# A minibinder against the Burkholderiales host attachment protein

The target was the host attachment protein from Burkholderiales, possibly a single domain of it.

Target sequence: MKPHWILIANSARARLLQQEHPAQAPSLLKTFEHPASRLRSSELGDDEAGRERSDRGPRATVFEPRLDPHRKEHLHFARELAAALEDGAVRGECASISVFAASPFLGELKQEFGAETQRLLESTHDVDLTHVETPNLDRRLREQG

Starting binder sequence: MSEKEKKTLELLRELDRFWEEVKKKIKEDPNISRYELRRYERYFKEVREKTGVKSEAEEEFEAWLKANQ

Backbone model:
Amino acid sequence: MKPHWILIANSARARLLQQEHPAQAPSLLKTFEHPASRLRSSELGDDEAGRERSDRGPRATVFEPRLDPHRKEHLHFARELAAALEDGAVRGECASISVFAASPFLGELKQEFGAETQRLLESTHDVDLTHVETPNLDRRLREQG
Amino acid sequence: MSEKEKKTLELLRELDRFWEEVKKKIKEDPNISRYELRRYERYFKEVREKTGVKSEAEEEFEAWLKANQ
């Protein structure tokens, strides 16, 4: 039978785990890191101002809202994770998917899921478990509702 | 015995081991999360669909669910 996949993520790092049987502890399949989340604020702020701003005429005093530079990096990471899930789902490498990530990143991640990922998505959980070591995840997953 | 029948028996033996593990976990901590219950229900369903057999283990699990509602 195809395994269950578990994504444990926050905006800076993630682990993809697989579980052959629900009574067995999940095992690590792949790790992800988003190095831009560790950059100094000055580097993250490079795209802060005026990105979409243009002068279109005498009445072009439209104020463009500034993007949080960390949100741009979070969206890039969310797309990477969603693509990894979709690739596996399309290739038939898993039967089902559960996702554990705290909001707002969970919401950003869900916005990026492809059609096959959505079809296999069994559950999502609003919690950041990235600090929990892989051998201890089985117990922590059992505490989730 | 056909190859299909051998795979069916293997799946059912594995299901029995799984159910014994679940019963042990329930005895140690009867507060099973909704995440775990969904995972257990899906596994029983998949074995039933692949084998065409509703196991005694699945019947016991369903009885446990009703008793703990």

No binding was measured for this account; every structure and every outcome is a computed prediction.

## The helices facing target P22 and R142

The first candidate carried the binder replacements E14S/Y40F, and the model indicated an interface about as strong as that of the starting design, which remained the reference. Binder E14, on helix 1, had hydrogen-bonded to target H21, whereas serine made no lasting contact. On helix 2, F40 rested on target P22 as tyrosine had. Neither that hydrogen bond nor the tyrosine hydroxyl seemed essential.

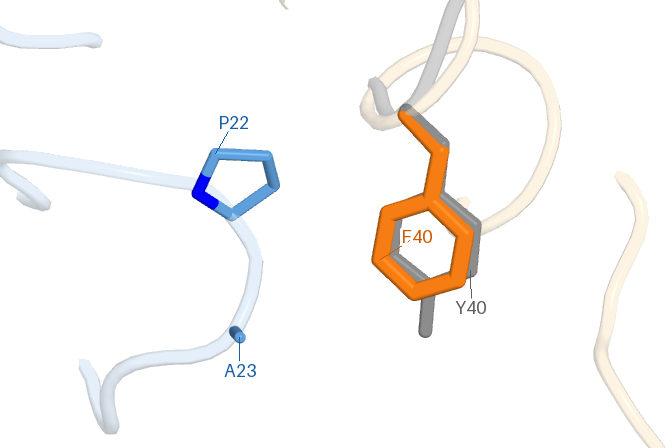
Y40F beside target P22 and A23, with the old side chain gray, the new one orange and target residues blue. The close-ups each come from a single predicted structure, whose polar contacts are dashed; the text follows the consensus of the predictions, so the two can differ.

Against the target, the K25M form was predicted to perform on a par with the reference. Binder K25 had hydrogen-bonded to the backbone of target A23 while lying against the similarly charged target R142. Methionine only grazed both residues, so relief from repulsion may have offset the lost bond.

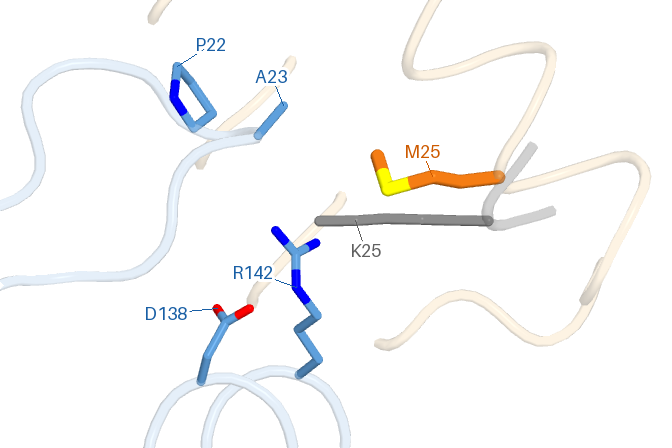
K25M with target P22, A23, D138 and R142.

The modeled complex suggested that Y35A/Y40E greatly loosened binding relative to the reference. Binder Y35 had nestled against target F100, H125 and L141, and Y40 against target P22, but this candidate could not be placed reliably. Removing a ring from a largely nonpolar patch and putting a charge beside proline could both be costly; their shares could not be separated.

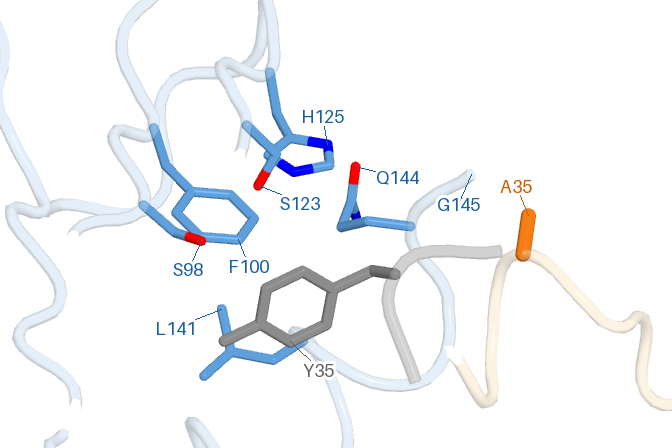
Y35A, laid onto the earlier design's pose, with target residues including F100, H125 and L141.

Y43F was predicted to leave the binder's hold about as it was in the reference. On helix 2, phenylalanine kept the tyrosine's packing against target M1, H21 and P22, giving up only a hydrogen bond to H21. The ring appeared to matter more than its hydroxyl.

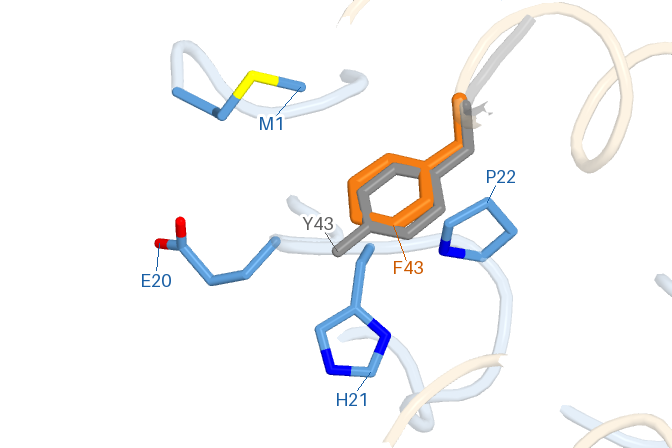
Y43F with target M1, E20, H21 and P22.

According to the model, F18M strengthened the interface, and this candidate became the reference. Binder F18, on helix 1, had touched target P22 and A23; methionine lay against target H21 and P22 instead. A flexible nonpolar chain may have followed the contour of this target loop better than a rigid ring.

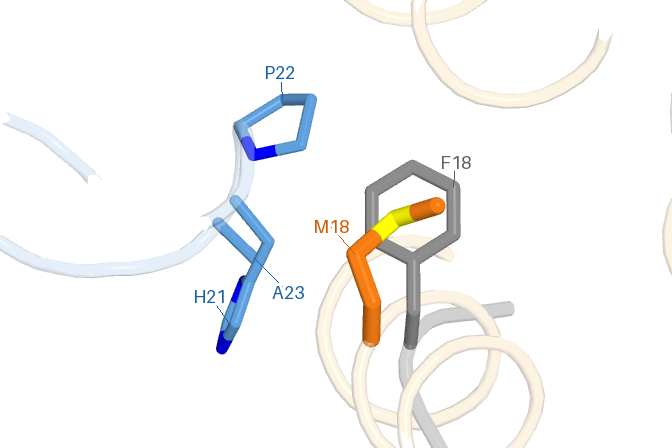
F18M beside target H21, P22 and A23.

## The charged side chains around target E122 and R142

The R38H/R39H form was predicted to perform far worse than the new reference. On binder helix 2, R38 had leaned on target E122, and R39 on target H4 and P22. No dependable binding arrangement emerged with the histidines. Shorter and mostly uncharged, they probably lacked arginine's reach and its attraction to the nearby glutamate, though neither replacement could be blamed individually.

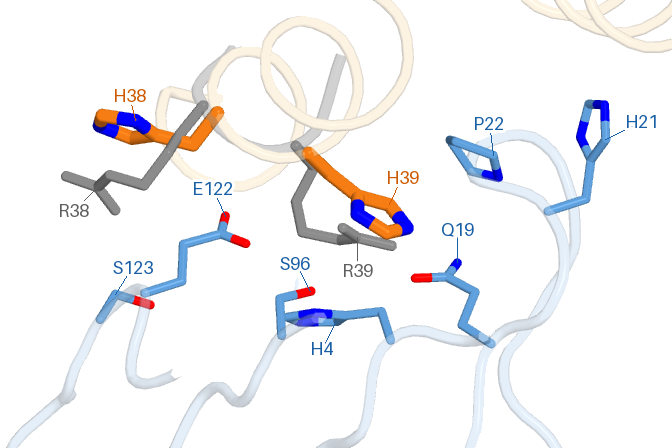
R38H/R39H with target residues including H4, Q19, P22 and E122.

In the modeled complex, E46Q made no appreciable difference to binding compared with the reference. Glutamate and glutamine at this helix 2 position both rested against target M1, suggesting that the contact did not depend on a negative charge.

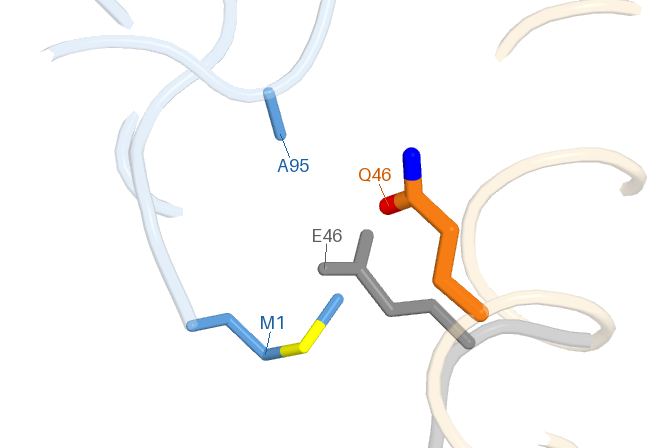
E46Q with target M1 and A95.

K25R/R42N left the predicted hold tighter, and both replacements joined F18M in the reference. Binder K25 had bonded to the backbone of target A23 and formed a salt bridge with target D138; in this model R25 did neither, and lay against target R142 despite their like charges. Binder R42 had contacted target A95 and S96 and formed a salt bridge with target E122, whereas the shorter N42 touched and hydrogen-bonded to E122. Binder Y35 also gained packing and a backbone-to-backbone hydrogen bond with target Q144. Helix 2 may have seated better, but the credit belonged to the pair.

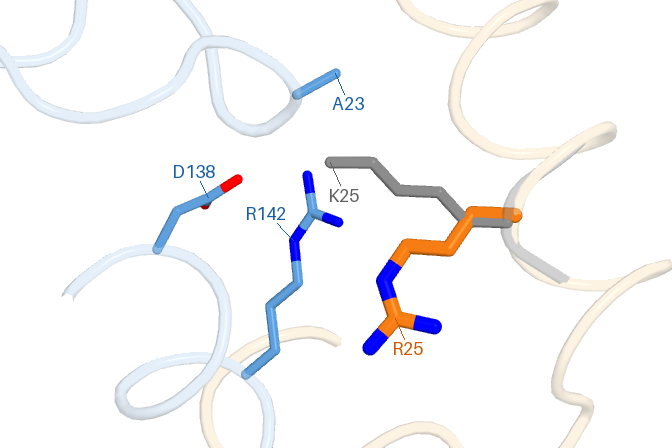
K25R with target A23, D138 and R142.

## The start of helix 2 and the target's C-terminus

The model indicated that R34W weakened the interface relative to the reference. Binder R34 had rested on the target's terminal G145, while tryptophan found no stable partner. Binder Y35 lost its contacts with target Q144, and binder R25 its packing against target R142. New hydrogen bonds, from binder E14 to target H21 and binder Y40 to target R142, apparently did not compensate. A flexible, positive chain may suit the target's terminus better than a bulky ring.

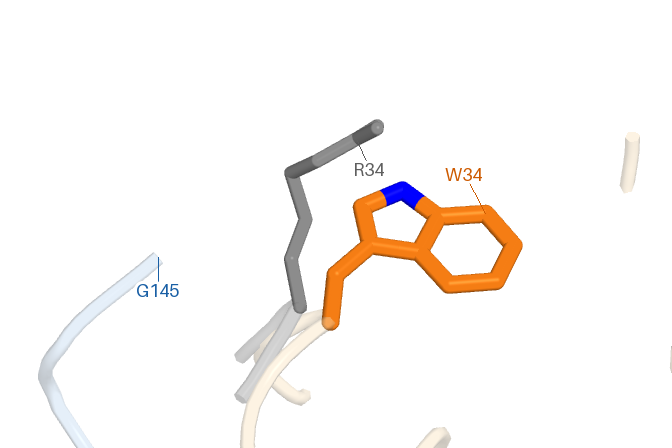
R34W beside target G145.

Against the target, the E36W form performed far worse than the reference in the prediction. Binder E36 had formed a salt bridge with target R142. Tryptophan still touched that arginine but could not balance its charge, and the backbone bond between binder Y35 and target Q144 also disappeared. The lost charge pairing was a likely cause, and an added contact between binder M18 and target A23 did not make up for it.

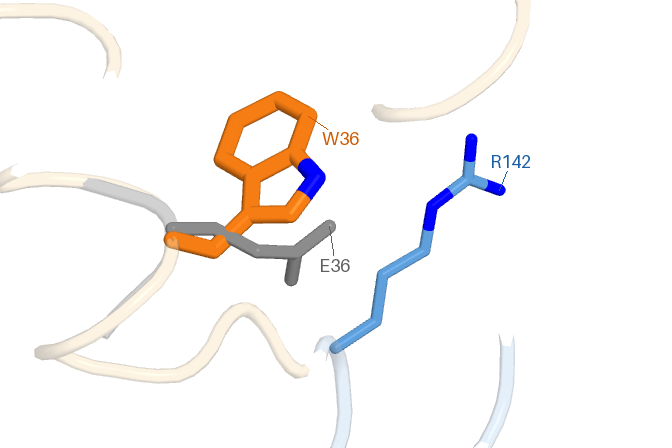
E36W beside target R142.

The modeled complex pointed to much looser binding for S33M/R38A than for the reference. Binder S33, in the loop before helix 2, had hydrogen-bonded to the backbone of target R142 and Q144. Binder R38 had bonded to the backbone of target E122 and touched target S123. The candidate's position on the target was uncertain. Neither new side chain could donate such bonds, so either replacement, or both, might have been responsible.

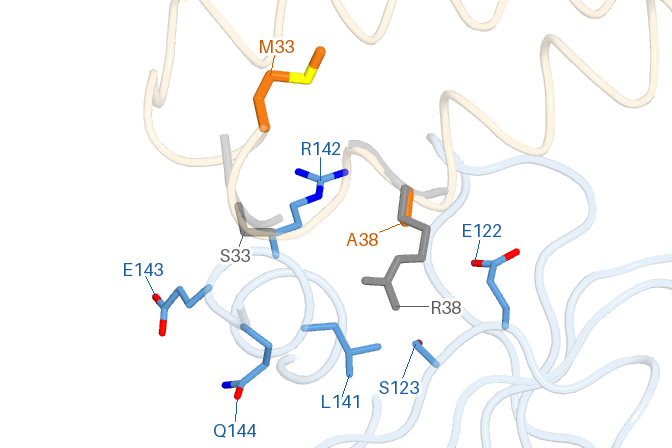
S33M/R38A, laid onto the earlier design's pose, with target residues including E122, S123, R142 and Q144.

## Around the target's N-terminus and H21 loop

V22A tightened the binder's predicted hold and was carried into the reference. Valine and alanine at this helix 1 position each only brushed target A23, so direct contact did not explain the gain. Elsewhere, binder M18 reached target A23 and binder Y35 reached target S98. The smaller side chain may have let the helices settle more closely onto the target.

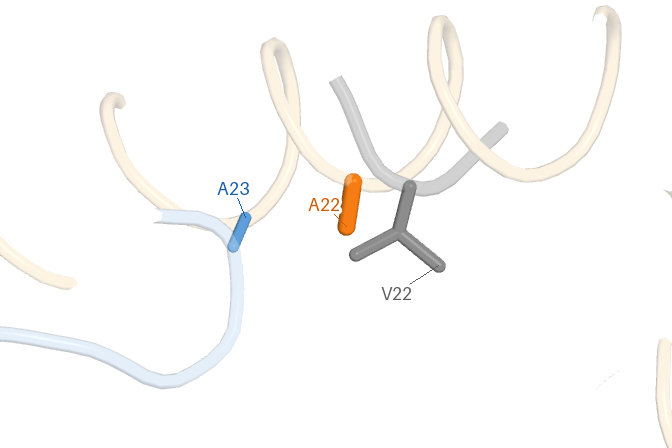
V22A beside target A23.

By the model's account, Y43L greatly weakened the interface compared with this reference. Leucine kept contact with target M1 and P22 but missed target H21. Binder M18 slipped from target P22 and A23 and gained target M1, which binder E46 no longer touched. New hydrogen bonds linked binder E21 to target H21 and binder S33 to target R142, without making good the loss. Since phenylalanine had been tolerated earlier, position 43 appeared to need a broad aromatic face.

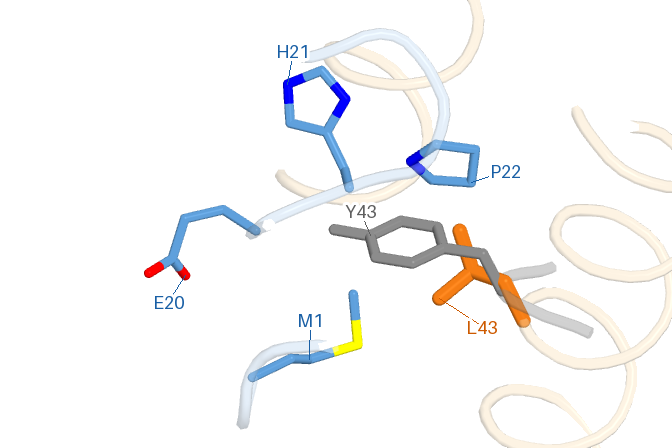
Y43L with target M1, E20, H21 and P22.

The R34K form was computed to perform about as well as the reference. Lysine preserved the contact with target G145 that tryptophan had lost, consistent with a preference for a long, flexible, positive side chain at the start of binder helix 2.

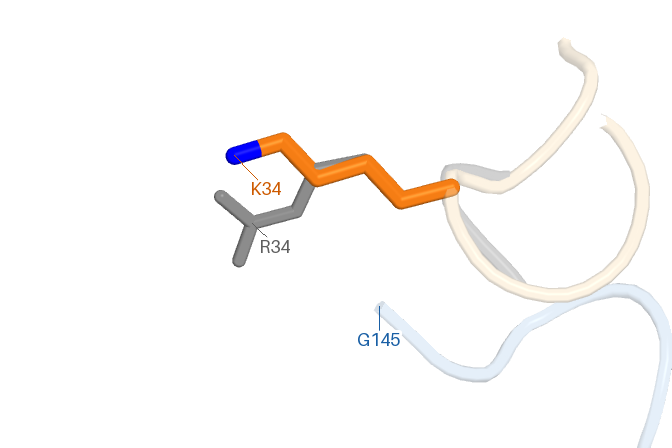
R34K beside target G145.

Modeling suggested that E14F/R39W loosened binding severely against the reference. Binder E14 had hydrogen-bonded to the backbone of target M1. Binder R39 had lain against target H4 and P22, with a hydrogen bond to target Q19 and a salt bridge to target E122. The candidate yielded no trustworthy complex. The earlier tolerance of serine at position 14 made losing R39 the likelier cause, although a bulky F14 could have contributed.

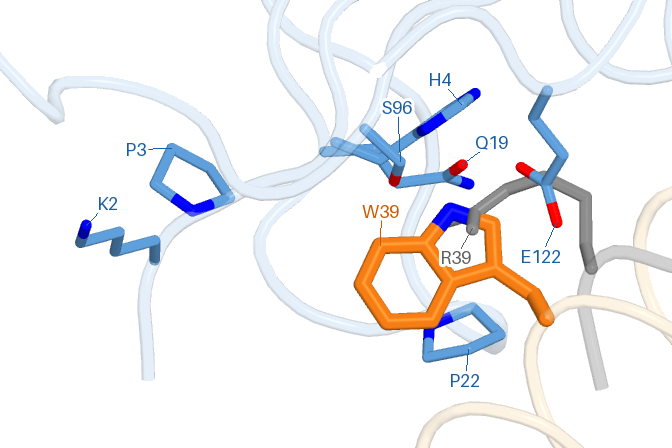
R39W with target residues including H4, Q19, P22 and E122.

## The rim of the interface and the surrounding scaffold

T8N/I32P left the expected hold much as it was in the reference. Neither binder position, 8 in helix 1 or 32 in the following loop, made persistent contact with the target before or after. Binder E21 lost its packing against target A23 at no evident cost.

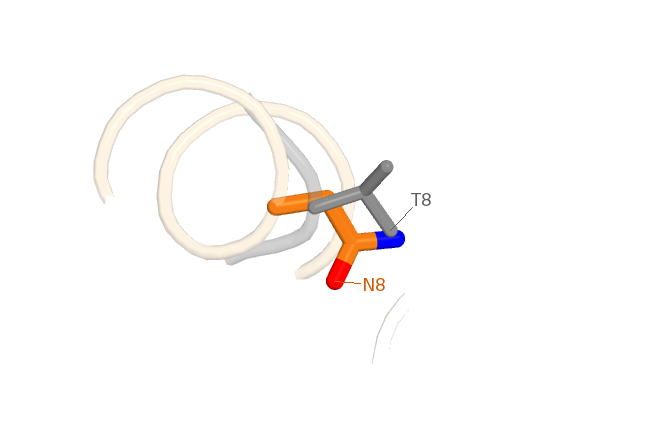
T8N, with no target residue near enough to be drawn.

The model found that E59R kept the interface at about the reference's strength. Binder position 59 lay on helix 3 and engaged the target with neither side chain, which probably explained why a charge reversal was tolerated.

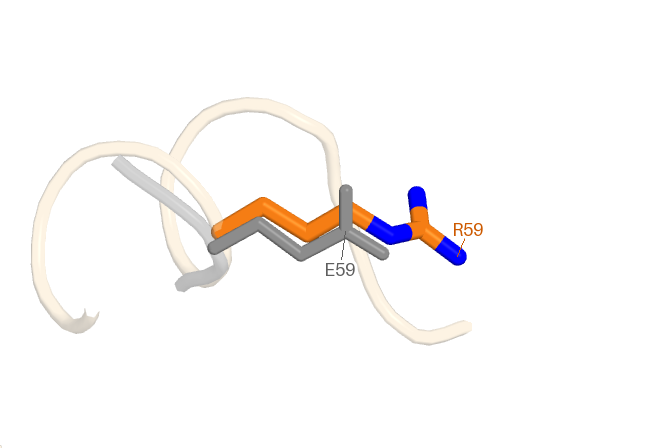
E59R, with no target residue within drawing distance.

Against the target, the V53I form was predicted to match the reference. The replacement added a methyl group in a binder loop, where neither valine nor isoleucine had a steady partner on the target.

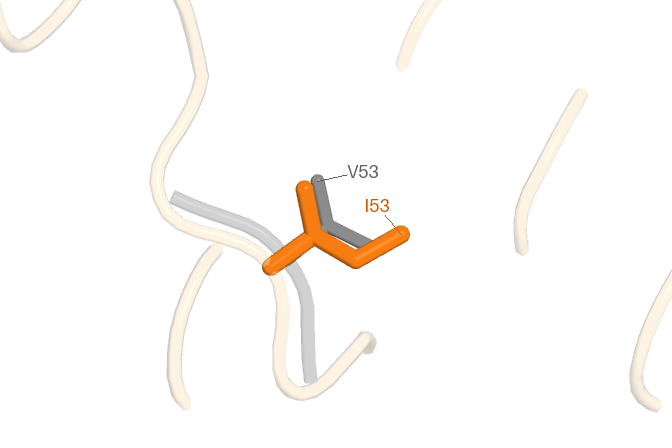
V53I, with no target residue close enough to appear.

The modeled complex suggested that E14Q left binding essentially unchanged from the reference. The hydrogen bond from binder E14 to the backbone of target M1 gave way to a glancing touch. As with serine, the polar contact at this position seemed dispensable.

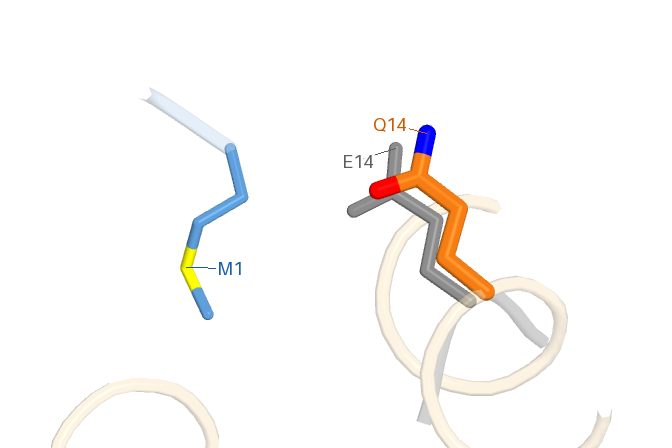
E14Q beside target M1.

## The interface as a whole

The best design combined F18M/V22A/K25R/R42N and was predicted to bind far better than the starting design, with a confidently modeled interface.

Its sequence was: MSEKEKKTLELLRELDRMWEEAKKRIKEDPNISRYELRRYENYFKEVREKTGVKSEAEEEFEAWLKANQ

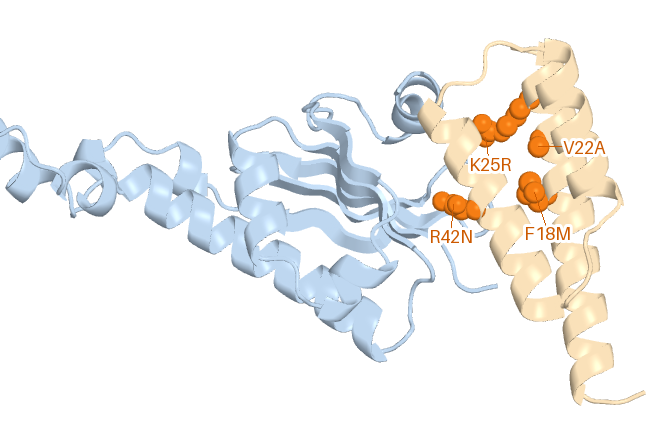
The whole final complex, with the target pale blue, the binder pale orange and side chains that differ from the start as orange spheres.

The predictions favored an interface carried by binder helix 2, with an aromatic ring at position 43 against target M1, H21 and P22, and an acidic E36 paired with target R142. Single replacements supported both, along with a flexible, positive residue at binder position 34. Evidence from paired replacements, and so less certain, favored keeping binder Y35 on target F100, H125 and L141, a small hydrogen-bonding S33 beside the target's C-terminal backbone, and arginines at binder positions 38 and 39 near target E122.

Around this core, the models preferred a flexible, nonpolar M18 and a small A22 on binder helix 1, together with the binder pair R25 and N42. In the final complex, N42 hydrogen-bonded to target E122, and R25 made the bonds to target A23 and D138 once made by lysine. The replacements tried at binder positions 8, 32, 46, 53 and 59 mattered little, as did polar ones at 14. The predictions argued against tryptophan at binder position 34 or 36, leucine in place of the ring at 43, and, on the paired evidence, stripping the core of its aromatic packing or its hydrogen-bond donors.